Interviewer: The target is a nuclear transport factor 2 family protein from Thermoleophilia.

Target sequence: MGAHLDHIRSYYEALNTGDADLVASHFTDDATHFYTRLGPHRGREIADNAKWGVEVADGQWWMEHGIESGDEAVIEWTMTWRDPKSGEKRLNRGTEWFRLDADGKITEIRAYHHGDPKNPQGDLIGFDHEDRGYTMMKDWKPPR

Starting nanobody: EVQLVESGGGLVQAGGSLRLSCVASGISVKKLKVAWYRQPPGNERDWVATISPKYSNYADSVKGRFTVSRDNAKNTLYLQMNSLEPEDTATYYCWDLLYDIWGQGTLVTVSS

Predicted starting complex, target first:
Amino acid sequence: MGAHLDHIRSYYEALNTGDADLVASHFTDDATHFYTRLGPHRGREIADNAKWGVEVADGQWWMEHGIESGDEAVIEWTMTWRDPKSGEKRLNRGTEWFRLDADGKITEIRAYHHGDPKNPQGDLIGFDHEDRGYTMMKDWKPPR
Amino acid sequence: EVQLVESGGGLVQAGGSLRLSCVASGISVKKLKVAWYRQPPGNERDWVATISPKYSNYADSVKGRFTVSRDNAKNTLYLQMNSLEPEDTATYYCWDLLYDIWGQGTLVTVSS
């Protein structure tokens, strides 16, 4: 695994702690995280959003696979979370593209989420996620 | 069940102000991340602003003129729109990230 993928794995591990200072240490002060369904988060807002997801919904991110080239990397991820009203367990899949600077800090994240309400998890049709070693709902052990 | 209802739209002269409301039911607004969108006539919905527990973000076209806020006692989110321009004419929607729920929209018309 290359140095960028190692750093990104550390970033995902930090997200899961809910420690905004630790998360913020992985990216530049002006780093920007773009989404398909929200306006972007910049700098410290990225870390605060991660903390919100952990606190409100027991959010956890799983880095499934990744490749890197030059100052870019792309990750397949799984996210698990709990509906804060009903307690129902949820799972989503997607991808994130990263740019990094010469010092190895994250400068840009582009998050691509599935938007089809008929497939809210975003599972690939005909793809055996479990057999291929992807995270399944049963693998999630909420922090409490 | 979680619902969002917008209100406060209307006709206003350029340079004027309006405050839109987004009333939530079925969950406390303290737990929500809500975005305001607008749909100009004949166009797609554009992101306007997002309100989260610790911060607010704005589209460049509205920064400095629009402000989002929250009243937990009324379970209501607000969009304060100042220095309105004809280009701000649109139906305004609030949208909740967690439940992927839209309000019905409220029309704002800014006359020149």

Designer: All structures and outcomes here are computed predictions, with no experimental check.

Interviewer: Numbering each chain sequentially, take the binder's G26L in CDR1. The glycine's backbone hydrogen-bonds to the target's K85. What is the impact on binding strength?

Designer: Predicted strength is about the same, so the starting design remains the running best. L26 finds no steady partner, and the binder's Y99 shifts from the target's D83 to K85. The backbone bond seems dispensable.

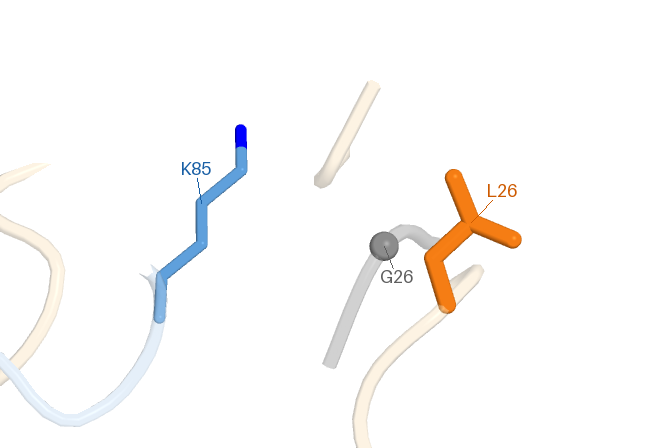
G26L beside the target's K85, with the old side chain gray, the new one orange and target residues blue. In every panel, a dashed line is a polar contact in that particular model; only those that persist from model to model count as bonds in the text.

Interviewer: Also in CDR1, K33 lies against the target's L38 and W52 and hydrogen-bonds to its H41 and N49. Does K33I make a better binder?

Designer: Yes, by prediction, and it becomes the running best. I33 keeps the L38 and W52 contacts without the hydrogen bonds, while the binder's L97 loses touch with W52. Those bonds may not have repaid the cost of holding a charge against hydrophobic side chains.

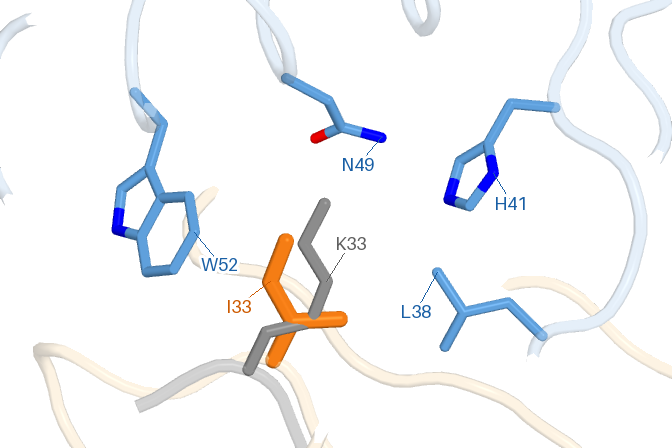
K33I with the target's L38, H41, N49 and W52.

Interviewer: K31 in CDR1 grazes the target's W52 and V56, S56 in CDR2 has no steady partner, and L97 in CDR3 rests on the target's L38. With K31L, S56A and L97F together, should we expect improvement?

Designer: No, expect no meaningful difference, and none is kept. L31 still only brushes the target, A56 stays free and F97 rests on L38. The binder's Y37 gains packing against the target's R37, but little else moves.

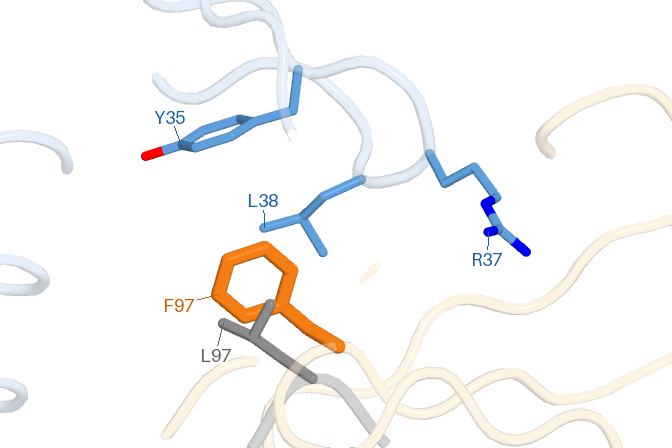
L97F with the target's Y35, R37 and L38.

Interviewer: In CDR2, S52 just reaches the target's N49. Is S52Y a help, a hindrance or neither?

Designer: A predicted hindrance, so S52 stays. Y52 packs and hydrogen-bonds with the target's H41, but the binder's K54 and Y55 lose their bonds to the target's D48. The ring probably gains its contacts by displacing its neighbors in the loop.

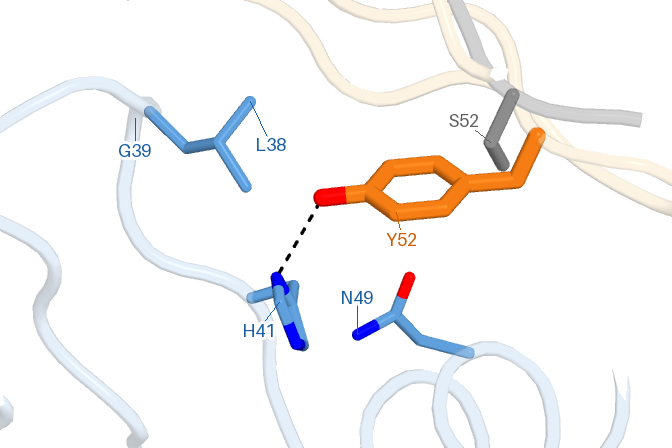
S52Y with the target's L38, G39, H41 and N49.

Interviewer: That K54 packs against the target's D48 and forms a salt bridge with it. What happens to binding with K54F?

Designer: It improves in the prediction, giving a new running best. F54 lies along the target's D48, K51 and W52. The binder's Y55 trades a bond to D48 for one to H41, and its K31 gains a backbone bond to W52. An uncharged, hydrophobic side chain may suit this helix better than a lysine close to the target's K51.

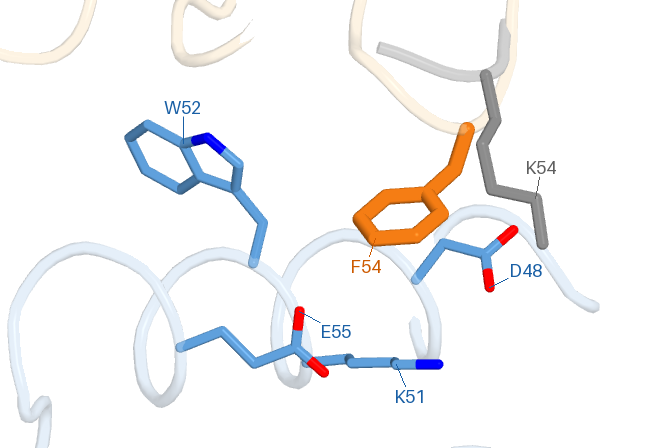
K54F with the target's D48, K51, W52 and E55.

Interviewer: Now I33 touches the target's W52, and S56 skims its E45. Y55 packs against the target's H41, E45, D48 and N49, hydrogen-bonding to H41 and N49. How do I33F, Y55P and S56R together affect binding strength?

Designer: Predicted strength decreases, and all are dropped. F33 reaches L38 and N49 as well as W52, and R56 only skims E45. P55 keeps just E45 and D48, while the binder's F54 slips off K51 and W52. Losing the tyrosine's bonds is a plausible cause, but this variant cannot separate the changes.

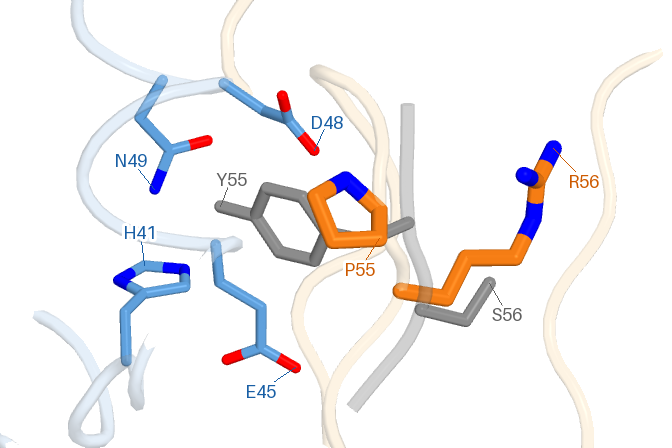
Y55P and S56R with the target's H41, E45, D48 and N49.

Interviewer: In CDR3, Y99 packs against the target's D83 and hydrogen-bonds to it and to the backbone of K85. Does Y99E give a better binder?

Designer: No, it is predicted to be no different, so Y99 stays. E99 loses those contacts and puts a negative charge near D83, while the binder's F54 picks up the target's E55. The contacts don't explain why this costs so little.

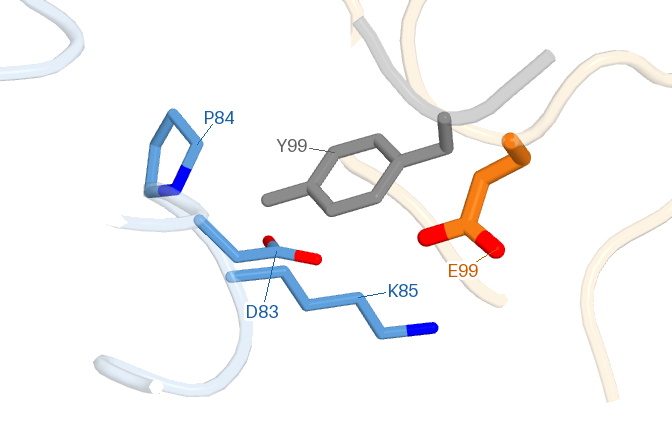
Y99E with the target's D83, P84 and K85.

Interviewer: Back to Y55, nestled among the target's H41, E45, D48 and N49. Should we expect Y55D to improve the binder?

Designer: No, expect a steep decline, and it is discarded. The binder can no longer be placed with confidence. Aspartate removes the ring and would bring a negative charge between E45 and D48, so lost packing and repulsion probably both contribute.

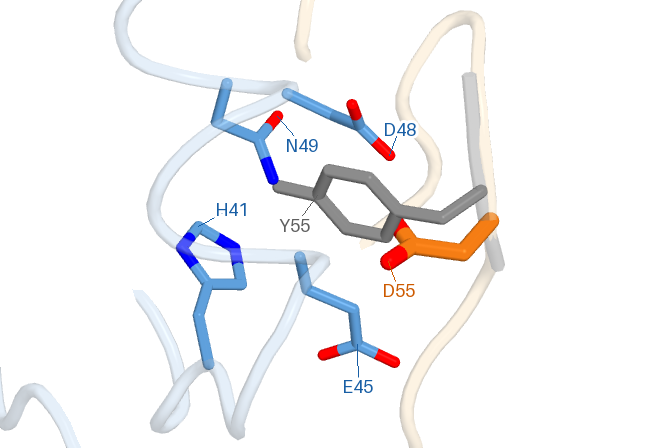
Y55D with the target's H41, E45, D48 and N49.

Interviewer: K31 hydrogen-bonds through its backbone to the target's W52. What is your verdict on K31W: help, hindrance or neither?

Designer: Neither, as modelled, so it isn't kept. W31 retains the bond and adds packing on the target's V56. A backbone bond needs no particular side chain, which may explain the tolerance.

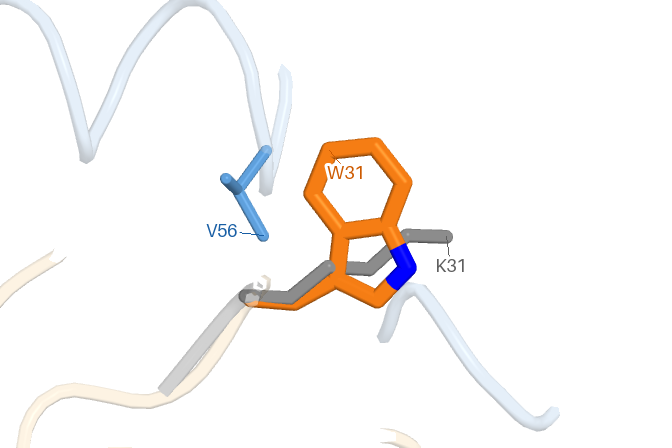
K31W beside the target's V56.

Interviewer: F54 covers the target's D48, K51 and W52, and Y55 bonds to its H41 and N49. N57, also in CDR2, packs on the target's E45 and hydrogen-bonds to it and to the P40 backbone. What happens with F54M, Y55W and N57V?

Designer: Predicted binding gets much weaker, and the running best stands. M54 touches only D48. W55 packs on H41 and E45 and bonds to the E45 backbone, but loses the tyrosine's bonds. V57 scarcely reaches P40. The loop's polar network is largely gone, though no single change can be blamed.

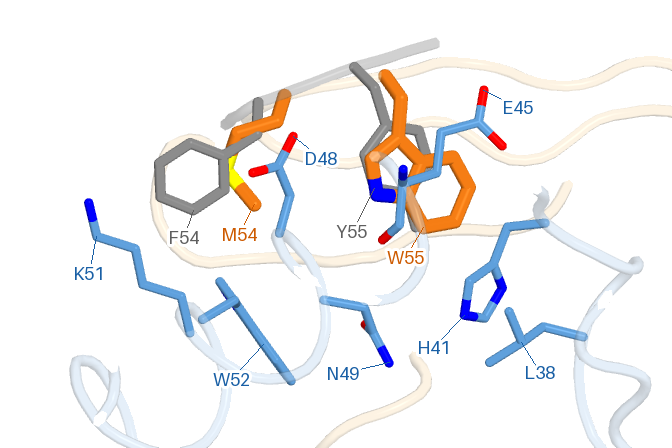
Y55W and F54M with target residues including H41, E45, D48, N49, K51 and W52.

Interviewer: S56 only skims the target's E45. What is the impact of S56R alone?

Designer: Computed binding strength decreases, so serine stays. Despite the acid nearby, R56 finds no lasting partner. The binder's Y55 loses packing on the target's D48, and N57 loses packing on E45, suggesting that arginine unsettles the loop. It may also have contributed to the decline with I33F and Y55P.

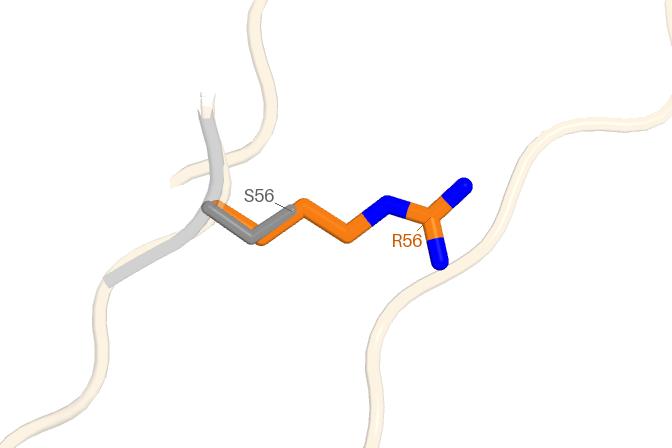
S56R, with no target residue close enough to be drawn.

Interviewer: N57 hydrogen-bonds to the target's E45 and the backbone of P40. Is the binder better with N57M?

Designer: No, it is predicted to be far worse, and N57 stays. M57 packs against the target's P40, H41 and E45 but makes neither bond. This polar spot seems to need the amide, which also fits the decline of the variant containing N57V.

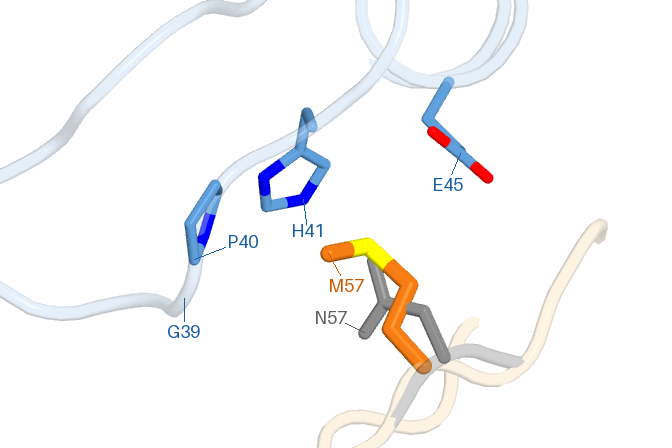
N57M with the target's G39, P40, H41 and E45.

Interviewer: Y99 still bonds to the target's D83 and the K85 backbone. If we introduce Y99R, should we expect improvement?

Designer: No, expect a large decline, with no reliable placement of the binder, so we keep tyrosine. Arginine might have paired with D83, but K85 is close too and could repel it. That is only a guess, although glutamate's tolerance here shows that D83's charge alone is a poor guide.

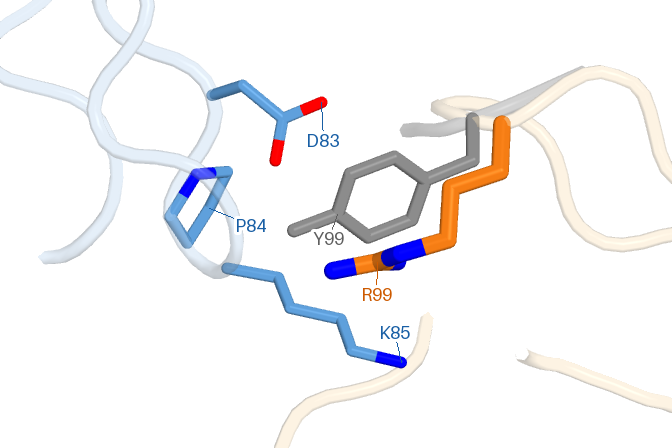
Y99R with the target's D83, P84 and K85.

Interviewer: F54 lies along the target's D48, K51 and W52. Does F54L help, hinder or neither?

Designer: Neither, in the prediction, and F54 is retained. L54 touches only D48 yet does about as well. The ring's extra contacts therefore look less important than having an uncharged, hydrophobic residue here.

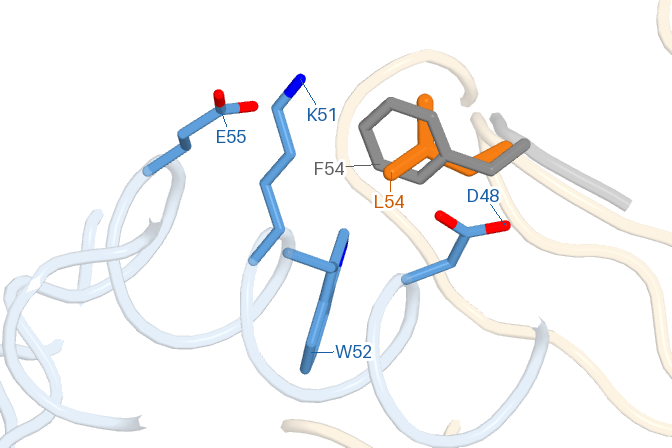
F54L with the target's D48, K51, W52 and E55.

Interviewer: K31 has its backbone bond to the target's W52, I33 packs on that same residue, and Y99 holds the target's D83 and K85 backbone. What happens with K31L, I33T and Y99H?

Designer: Predicted binding improves, and all three enter the running best. L31 keeps the backbone bond and adds the target's V56, and T33 still meets W52. H99 packs and bonds with D83 but lets go of K85. These modest differences don't clearly explain the gain, and no change can take the credit alone.

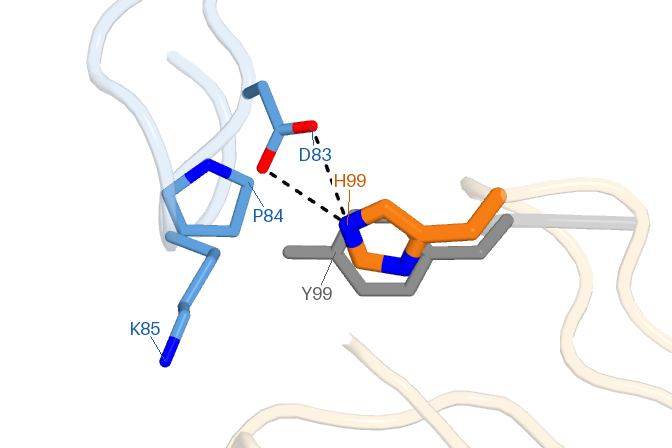
Y99H with the target's D83, P84 and K85.

Interviewer: In this new background, F54 still covers the target's D48, K51 and W52. How does F54K affect binding strength?

Designer: Predicted strength decreases sharply and the binding arrangement becomes uncertain, so F54 stays. The direction agrees with K54F: lysine seems to suit this spot poorly, perhaps because of the target's K51, even with D48 available as a partner.

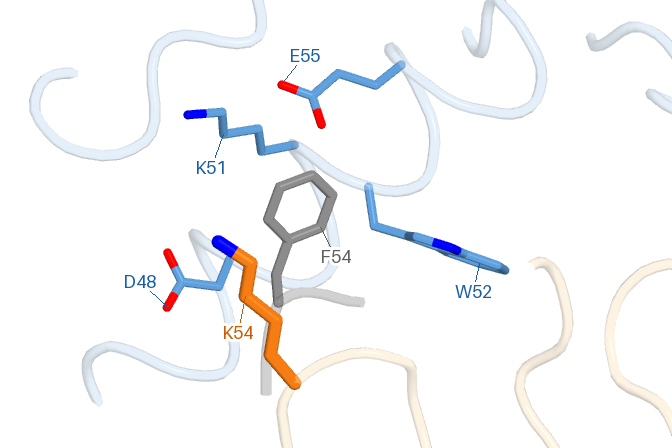
F54K with the target's D48, K51, W52 and E55.

Interviewer: L98 in CDR3 sits against the target's W52, W81 and P84. Does L98F make a better binder?

Designer: No, a much worse one by prediction, and it is dropped. F98 keeps those contacts and adds the target's A57, while the binder's D100 gains a salt bridge to the target's R37. But the binder's L31 loses W52 and V56, and its Y55 loses D48. The larger ring probably pushes the other loops out of position.

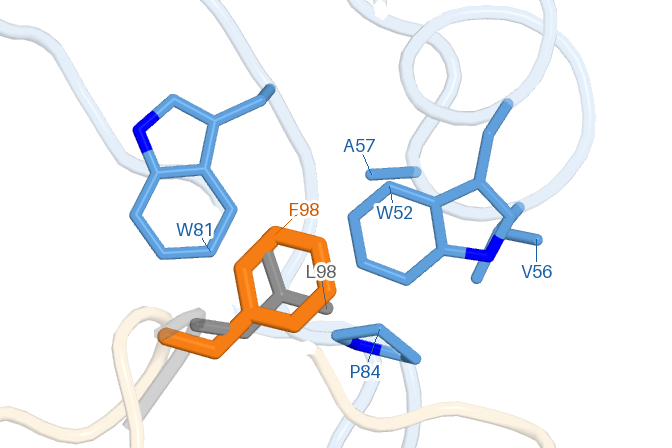
L98F with the target's W52, V56, A57, W81 and P84.

Interviewer: A35, at the end of CDR1, lightly touches the target's L38. Should we expect A35S to improve things?

Designer: No, expect a large decline, with no dependable model of the complex, so alanine stays. A hydroxyl may be costly in a hydrophobic spot or may disturb the binder's own packing. So light a contact doesn't explain the size of the loss.

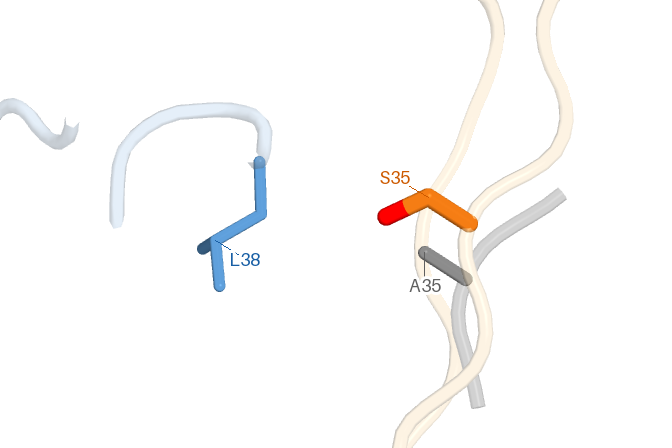
A35S beside the target's L38.

Interviewer: Which design is best overall?

Designer: The one carrying K31L, K33T, K54F and Y99H. It is predicted to bind far better than the start, with a confidently modelled interface.

Final sequence: EVQLVESGGGLVQAGGSLRLSCVASGISVKLLTVAWYRQPPGNERDWVATISPFYSNYADSVKGRFTVSRDNAKNTLYLQMNSLEPEDTATYYCWDLLHDIWGQGTLVTVSS

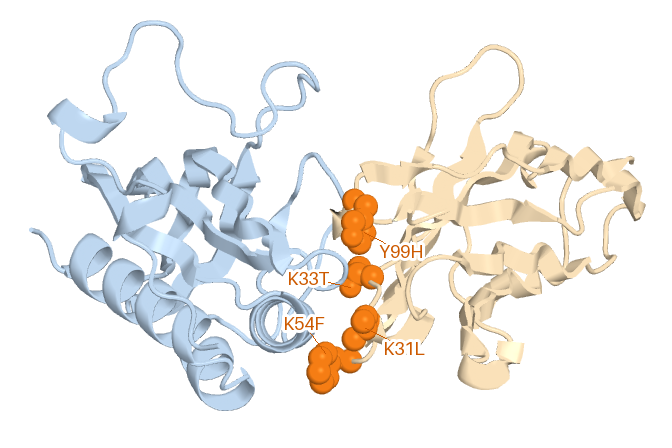
The final complex, with the target pale blue, the binder pale orange and side chains that differ from the start as orange spheres.

Interviewer: What does this target want from a binder?

Designer: The predictions favor uncharged side chains around the target's W52 and L38. Binder positions 31, 33, 53, 54, 97 and 98 all meet W52. Position 33 does better with isoleucine than lysine and accommodates threonine, 54 suits phenylalanine or leucine, and 31 is tolerant. The binder's Y37, W47 and W95 hold the target's loop from R37 to P40, though their importance is untested.

Around the target's H41, E45 and N49, the predictions favor hydrogen bonding from the binder's Y55 and N57, with serine retained at 52 and 56. In CDR3, they favor leucine at 98 and accept histidine, tyrosine or glutamate at 99.

They disfavor lysine at 54, aspartate at 55, arginine at 56 or 99, methionine at 57 and serine at 35. They also disfavor larger rings at 52 and 98, where new contacts come at the expense of existing ones.